The target is a bacterial isochorismatase-like domain-containing protein: MKPDKTAIVLIEYQNDFVSEGGAQHEAVRDVMRATNMLANSVALLDGARQAGLTILHVPISFAEGYPELSTRPYGILAGVIAARAFRRGSWGAQIADAMAPIDGEIVVEGKRGLDCFASTNIDFILRQHGITHLAIAGFLTNCCVESTMRSAYERGYHVATLIDCCATIGEEEQRVAITKDFPMFSLPMTGREFLAQFG

The starting design is a minibinder of 78 residues: SLEKEKKYLKKRFKKIKKGFKKRGLPPNKDLKKLEAMFKALESSEDGDKFDEDKANEARILLALAESFLRKYDKERRR

Computed backbone of the complex, before any changes:
Amino acid sequence: MKPDKTAIVLIEYQNDFVSEGGAQHEAVRDVMRATNMLANSVALLDGARQAGLTILHVPISFAEGYPELSTRPYGILAGVIAARAFRRGSWGAQIADAMAPIDGEIVVEGKRGLDCFASTNIDFILRQHGITHLAIAGFLTNCCVESTMRSAYERGYHVATLIDCCATIGEEEQRVAITKDFPMFSLPMTGREFLAQFG
Amino acid sequence: SLEKEKKYLKKRFKKIKKGFKKRGLPPNKDLKKLEAMFKALESSEDGDKFDEDKANEARILLALAESFLRKYDKERRR
Repeated sequence: MKPDKTAIVLIEYQNDFVSEGGAQHEAVRDVMRATNMLANSVALLDGARQAGLTILHVPISFAEGYPELSTRPYGILAGVIAARAFRRGSWGAQIADAMAPIDGEIVVEGKRGLDCFASTNIDFILRQHGITHLAIAGFLTNCCVESTMRSAYERGYHVATLIDCCATIGEEEQRVAITKDFPMFSLPMTGREFLAQFG
Repeated sequence: SLEKEKKYLKKRFKKIKKGFKKRGLPPNKDLKKLEAMFKALESSEDGDKFDEDKANEARILLALAESFLRKYDKERRR
């Protein structure tokens, strides 16, 4: 595997998910604990830094009052509004300290929906860096991770999904996504298995 | 290997410890836990082995301590 053509995509490692007191933390806490997701993700990030991979942090945020979203919200984005999650400038919208970007890493701006590609310049960035291979991690397994995986696959990227570095709201949702959806559009593997390709 | 990982993590620990000293900062809670972990691993009384659980704990604590120093440096530049 060529490190200079490979990127990791770290979706929404923000305090509202990761950290005690975050607006959505209780929703994902049980799956995070059962999978050891945070520790696995920290190991992934550290290993990606050592391997010289391109690192993309993709946080989600909204202006006060959620003007970017429908005036008749439904589904998961209605839940975001109701929880007052990911407000721009809030502690909840900040990337958690354990996963914080360092100099030389890219923070992709503009994510307002589930798919990392739909509202951002991520595809432009990936092309500028000559990236052909993506490894996708973060929140929620069966939502933003899955949407991003499907879009990356359709755009022609070689896609890995890092199954022990993803979390969602329930163990059943996690298992179904990982075992049924991920193999259709990616090569599912652990973060450790992914990093082994660069050692 | 886990032995290579232990060596790498210990090197990061020594670096962050020096970083606190250079800035005149007392160890924070995360650095104190790292100090206790590596002291216990060196003690014949403990006999503890460096396993995957300890490696995971060390990675999180290092990330937190390193983030603390980066925030400290950023605030001093203001």

The site spans a helical surface of the target, carrying Ala39, Val42, Ala43, Asp46 and Gln50, and a loop carrying Asp97, Ala98 and Ile102. The binder's first helix meets Asp46 and Gln50, while its third helix runs across the small nonpolar residues to the loop. All structures and binding outcomes here are computed, and none has been measured. Each step makes one mutation in the incumbent, the best design so far.

## Step 1: R70Y

Does R70Y rate as positive, negative or null for affinity? Negative, by prediction, so the starting design remains the incumbent.

Arg70, on the binder's third helix, rests against Ile102 in the target's loop. Tyrosine might seem a reasonable partner for isoleucine, but the variant has no reliably modelled position on the target. A rigid ring may fit this spot less well than arginine's long, flexible chain.

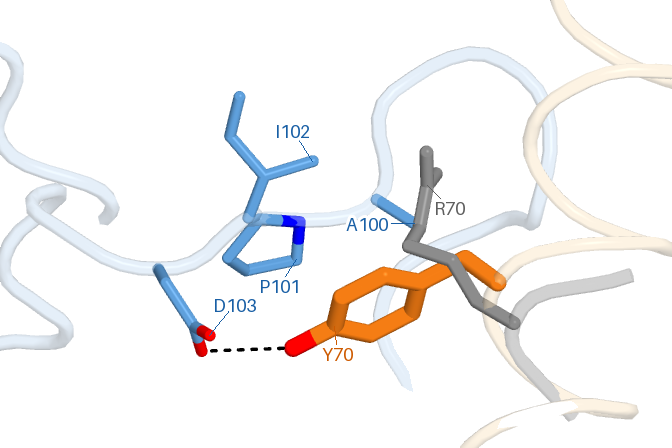
R70Y, with the old side chain in gray, the new one in orange, and target residues Ala100, Pro101, Ile102 and Asp103 in blue. Each close-up shows one of several predicted models, with close polar atoms joined by dashes; some don't hold up in repeat predictions, and the text doesn't count them.

## Step 2: A63L

Were the binder to carry A63L, how would it fare relative to the incumbent? It is expected to fare worse, and the mutation is dropped.

The binder's Ala63, also on the third helix, touches the target's Ala98. With leucine there, no dependable bound arrangement emerges. Two alanines let backbones approach closely, so the extra bulk plausibly interferes with the way the helix sits.

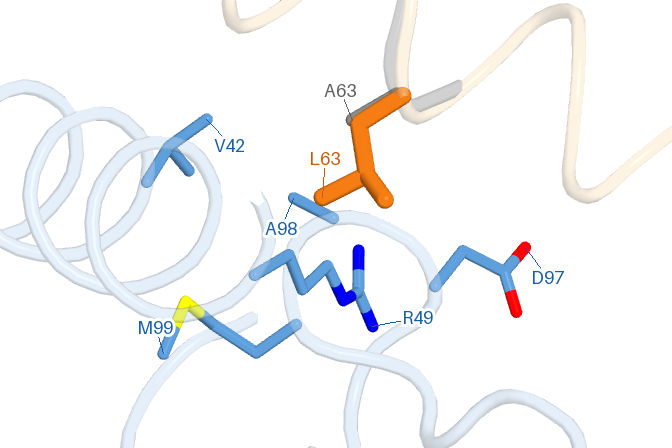
A63L, with the variant laid onto the earlier design's pose, among target residues Val42, Arg49, Asp97, Ala98 and Met99.

## Step 3: E5I

What is the predicted effect of E5I on binding? Neutral, and the incumbent keeps Glu5.

This glutamate on the binder's first helix lies near the target's Asp46, another negative charge. Isoleucine removes that pairing but makes no lasting contact of its own. Relieving a repulsion can help, but this one may cost little, perhaps because water screens the charges.

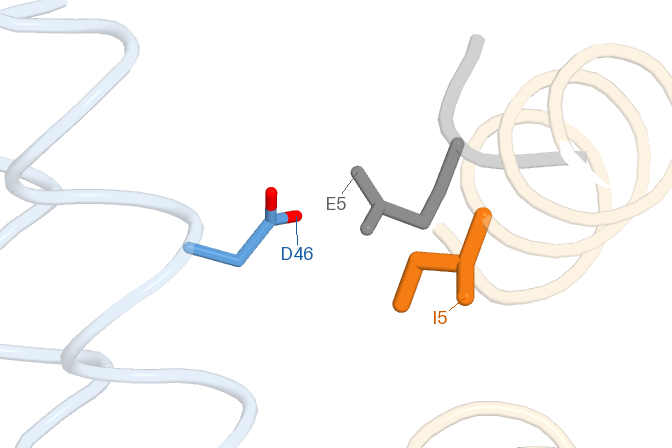
E5I beside the target's Asp46.

## Step 4: A63Q

How does A63Q affect the binder's recognition of the target? Recognition is predicted to suffer, so alanine stays.

Glutamine puts a longer, polar side chain where the binder's Ala63 meets the target's Ala98, and the complex can no longer be modelled with confidence. Crowding is a possible cause, as with leucine. An amide would also need hydrogen-bond partners to make up for any water it sheds.

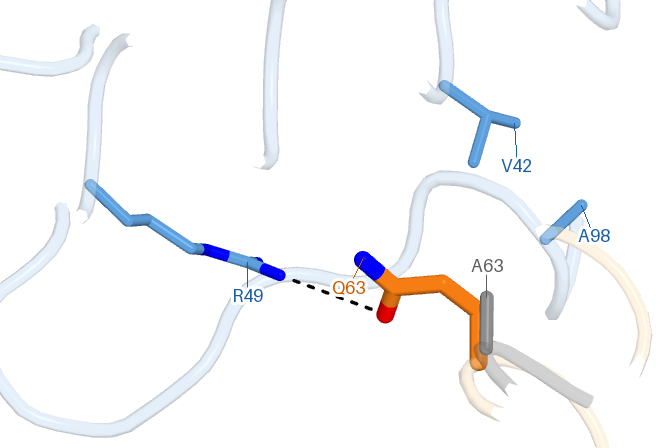
A63Q near target residues Val42, Arg49 and Ala98.

## Step 5: K71H

Is K71H positive, negative or null for affinity? The computed effect is negative, and the mutation is set aside.

Lys71, late in the binder's third helix, forms a salt bridge with the target's Asp97. The histidine variant's placement is uncertain. Histidine is shorter than lysine and mostly uncharged at neutral pH, so loss of the charge pair is a reasonable explanation.

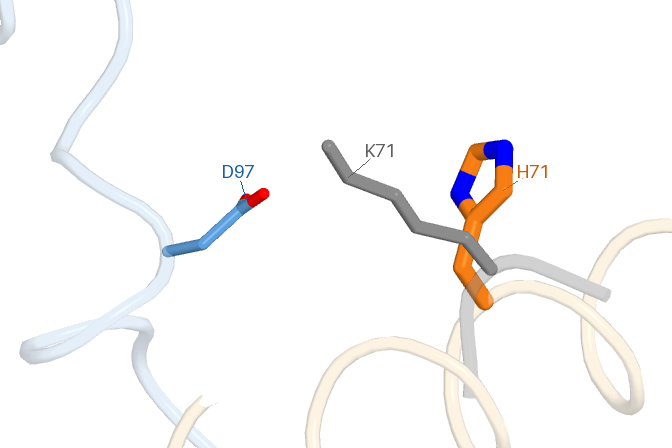
K71H beside the target's Asp97.

## Step 6: Y8N

How would a binder carrying Y8N compare with the incumbent? It is predicted to bind less well, so Tyr8 is retained.

From the binder's first helix, Tyr8 hydrogen-bonds to the target's Asp46 and lies against both Asp46 and Gln50. With asparagine, the binder finds no convincing seat. Asparagine can form hydrogen bonds too, but it probably lacks the reach and broad surface that the ring provides here.

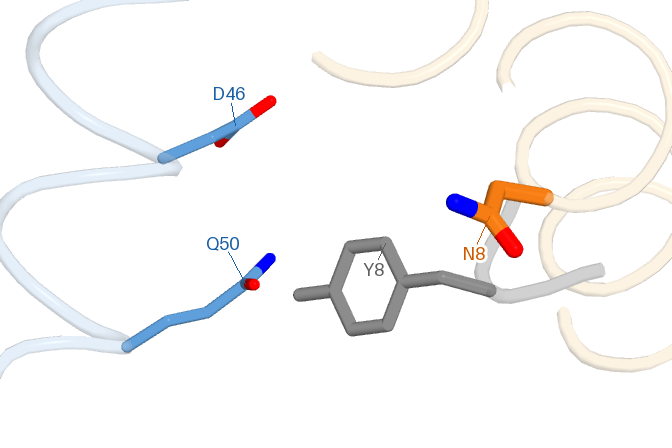
Y8N with target residues Asp46 and Gln50.

## Step 7: A63F

What is the expected effect of A63F on binding? Neutral, which leaves the incumbent in place.

The similar outcome conceals a different pose. Where the binder's Ala63 touches the target's Ala98, Phe63 lies against Thr35, Ile163 and Asp164, on another part of the target. The ring appears to find compensating contacts once the binder moves, so this result is no evidence that a large residue fits the original arrangement.

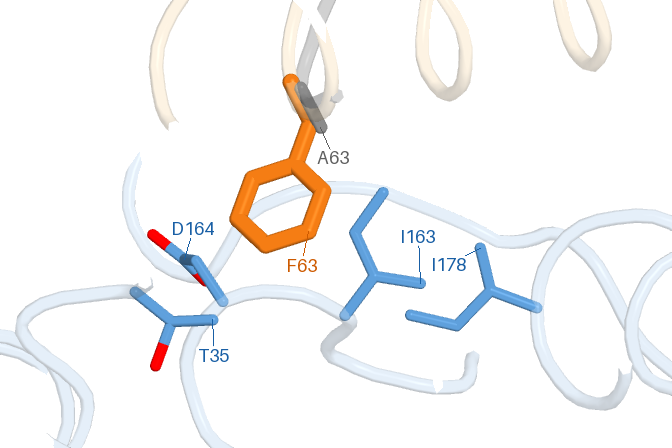
A63F, with the old binder laid onto the new pose, near target residues Thr35, Ile163, Asp164 and Ile178.

## Step 8: L64F

What does L64F do to recognition of the target? Modelled recognition declines, and the mutation is not kept.

Leu64, on the binder's third helix, nestles against the target's Asp97 and Ala98. Phenylalanine leaves the bound geometry unresolved. Both side chains are hydrophobic, which suggests a problem of size or shape: a broad, flat ring may not follow the loop as leucine does.

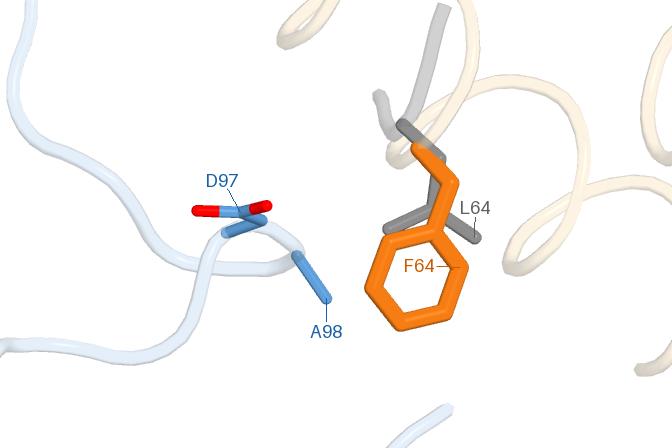
L64F next to target residues Asp97 and Ala98.

## Step 9: S67A

How does S67A rate for affinity: positive, negative or null? Strongly positive, by prediction, and this variant becomes the incumbent.

Ser67, on the binder's third helix, sits against the target's Asp97, and Ala67 does the same, so the contacts alone do not explain the large gain. Alanine favors a helix more than serine does and may steady this stretch. It may also spare the cost of burying a hydroxyl that has no good partner.

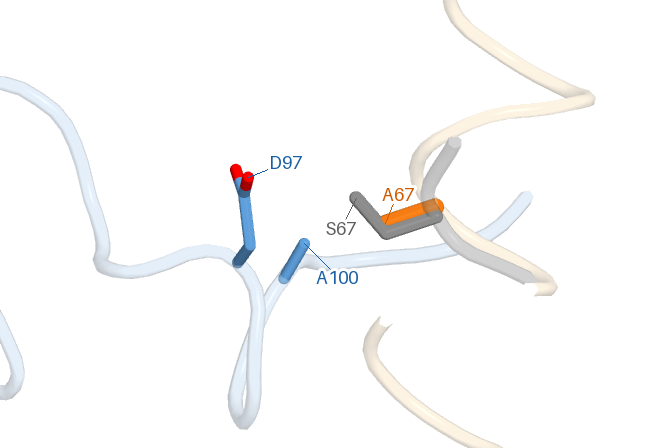
S67A with target residues Asp97 and Ala100.

## Step 10: R70W

Were the binder to carry R70W alongside Ala67, how would it fare? It is predicted to do far worse than the incumbent, so Arg70 stays.

Tryptophan replaces the arginine that leans on the target's Ile102, and no trustworthy bound structure results. Its large ring system offers ample nonpolar surface, but that helps only if it can be accommodated. As with tyrosine, rigidity or the loss of positive charge could be responsible.

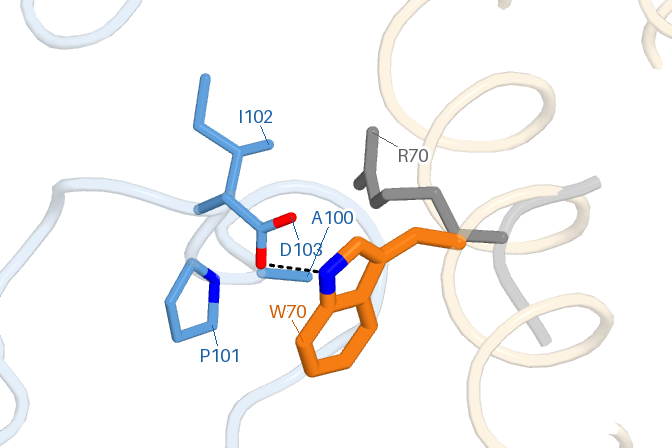
R70W beside target residues Ala100, Pro101, Ile102 and Asp103.

## Step 11: R70Y with Ala67

What is the effect of R70Y on binding now that Ala67 is present? Strongly negative in the prediction, and the incumbent is unchanged.

A mutation can behave differently once a neighbor changes. Here, however, giving up the binder arginine that touches the target's Ile102 again leaves the docking in doubt. Tyrosine loses in both backgrounds, which suggests a mismatch at position 70 itself.

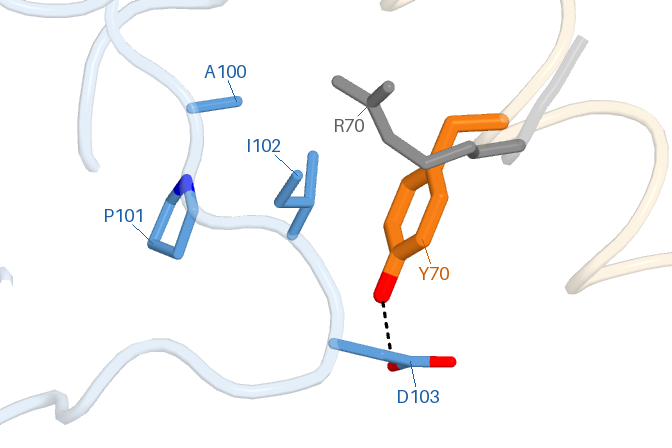
R70Y near target residues Ala100, Pro101, Ile102 and Asp103.

## Step 12: R59I

How does R59I change the way the binder recognises the target? Recognition is predicted to improve, and Ile59 joins Ala67 in the new incumbent.

Arg59, on the binder's third helix, touches the target's Ala43, while Ile59 meets both Val42 and Ala43. A branched hydrocarbon plausibly suits this nonpolar patch better than a charged side chain. Elsewhere, the binder's Tyr8 gains a hydrogen bond to the target's Gln50, and its Ile60 reaches the target's Leu38, so some of the benefit may come from the wider interface settling.

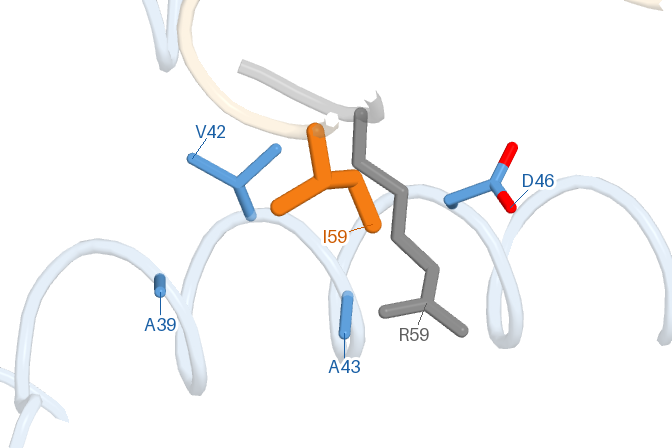
R59I among target residues Ala39, Val42, Ala43 and Asp46.

## Step 13: K71T

Would K71T be positive, negative or null for affinity? It is expected to be strongly negative, so lysine is kept.

The binder's Lys71 pairs with the target's Asp97, whereas Thr71 holds no consistent contact with the target. Threonine is short and uncharged, and it is also less suited to a helix. Together with the histidine result, this points to a need for both reach and positive charge.

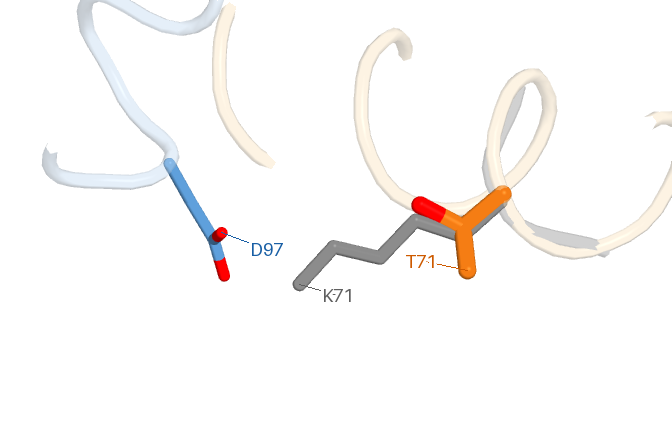
K71T near the target's Asp97.

## Step 14: F38V

With F38V, how would the binder fare relative to the incumbent? Far worse, according to the prediction, and the mutation is discarded.

The binder's Phe38 lies on its second helix, and neither it nor the valine keeps in contact with the target, so interface contacts cannot account for the loss. One possibility is that the ring supports the binder's own core, and a smaller residue loosens the helices that do the binding.

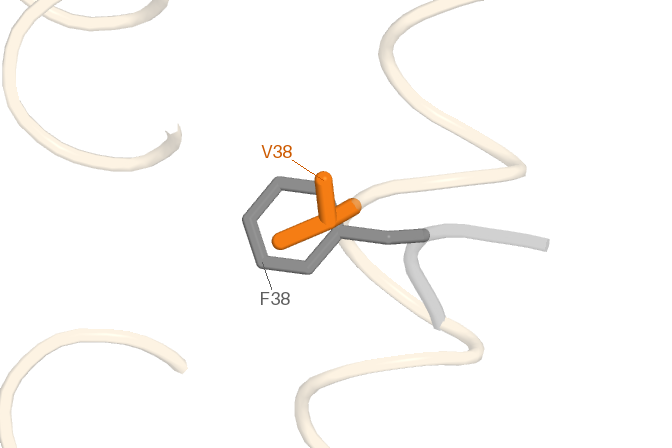
F38V in the binder, with no target residue close enough to be drawn.

## Step 15: R12I

What, briefly, is the effect of R12I on binding? The computed effect is strongly negative, and Arg12 is retained.

Arg12, on the binder's first helix, makes a salt bridge with the target's Asp46, while Ile12 finds no regular partner. The binder's Ile59 also loses touch with the target's Ala43, although its Asn56 picks up the target's Asn36. The swap that helps opposite nonpolar residues at position 59 seems here to remove an anchor opposite an acid.

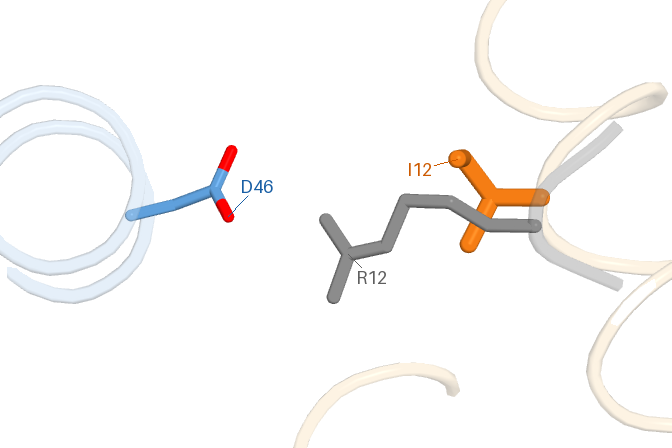
R12I beside the target's Asp46.

## The resulting design

The best design overall carries S67A and R59I: SLEKEKKYLKKRFKKIKKGFKKRGLPPNKDLKKLEAMFKALESSEDGDKFDEDKANEAIILLALAEAFLRKYDKERRR

It is predicted to bind far better than the starting design, and its interface is modelled with confidence.

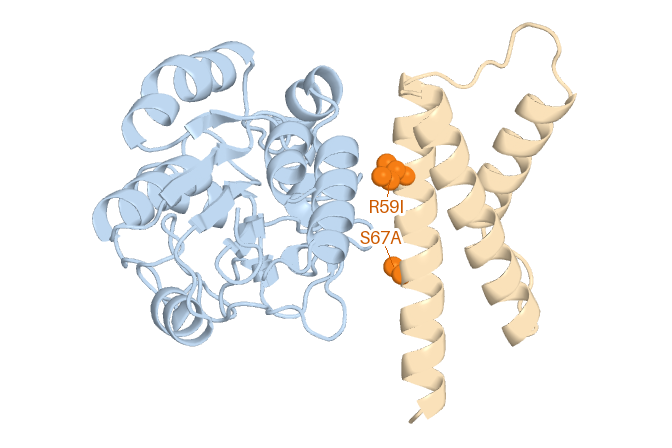
The whole final complex, with the target in pale blue, the binder in pale orange, and the changed side chains, Ile59 and Ala67, as orange spheres.

## What this target wants

The predictions favor long, positive side chains opposite the site's aspartates: binder Arg12 for target Asp46, and binder Lys71 for target Asp97. The binder's Tyr8 adds hydrogen bonds to the target's Asp46 and Gln50.

Along the binder's third helix, they favor nonpolar residues of closely matched size. Ile59 and Ile60 cover the target's Leu38, Ala39, Val42 and Ala43, with binder Asn56 alongside. Against the target's Asp97 and Ala98, the preferred binder residues are Ala63, Leu64 and Ala67. The binder's Arg70, resting on target Ile102, is preferred to either aromatic tried, even though it ends up near the like charge of the target's Arg49.

The predictions argue against aromatic rings at binder positions 64 and 70, and against enlarging Ala63, which either weakens modelled binding or changes the pose without gain. They also disfavor shortening Tyr8, giving up either salt bridge, or shrinking the binder's Phe38, which appears to matter without touching the target.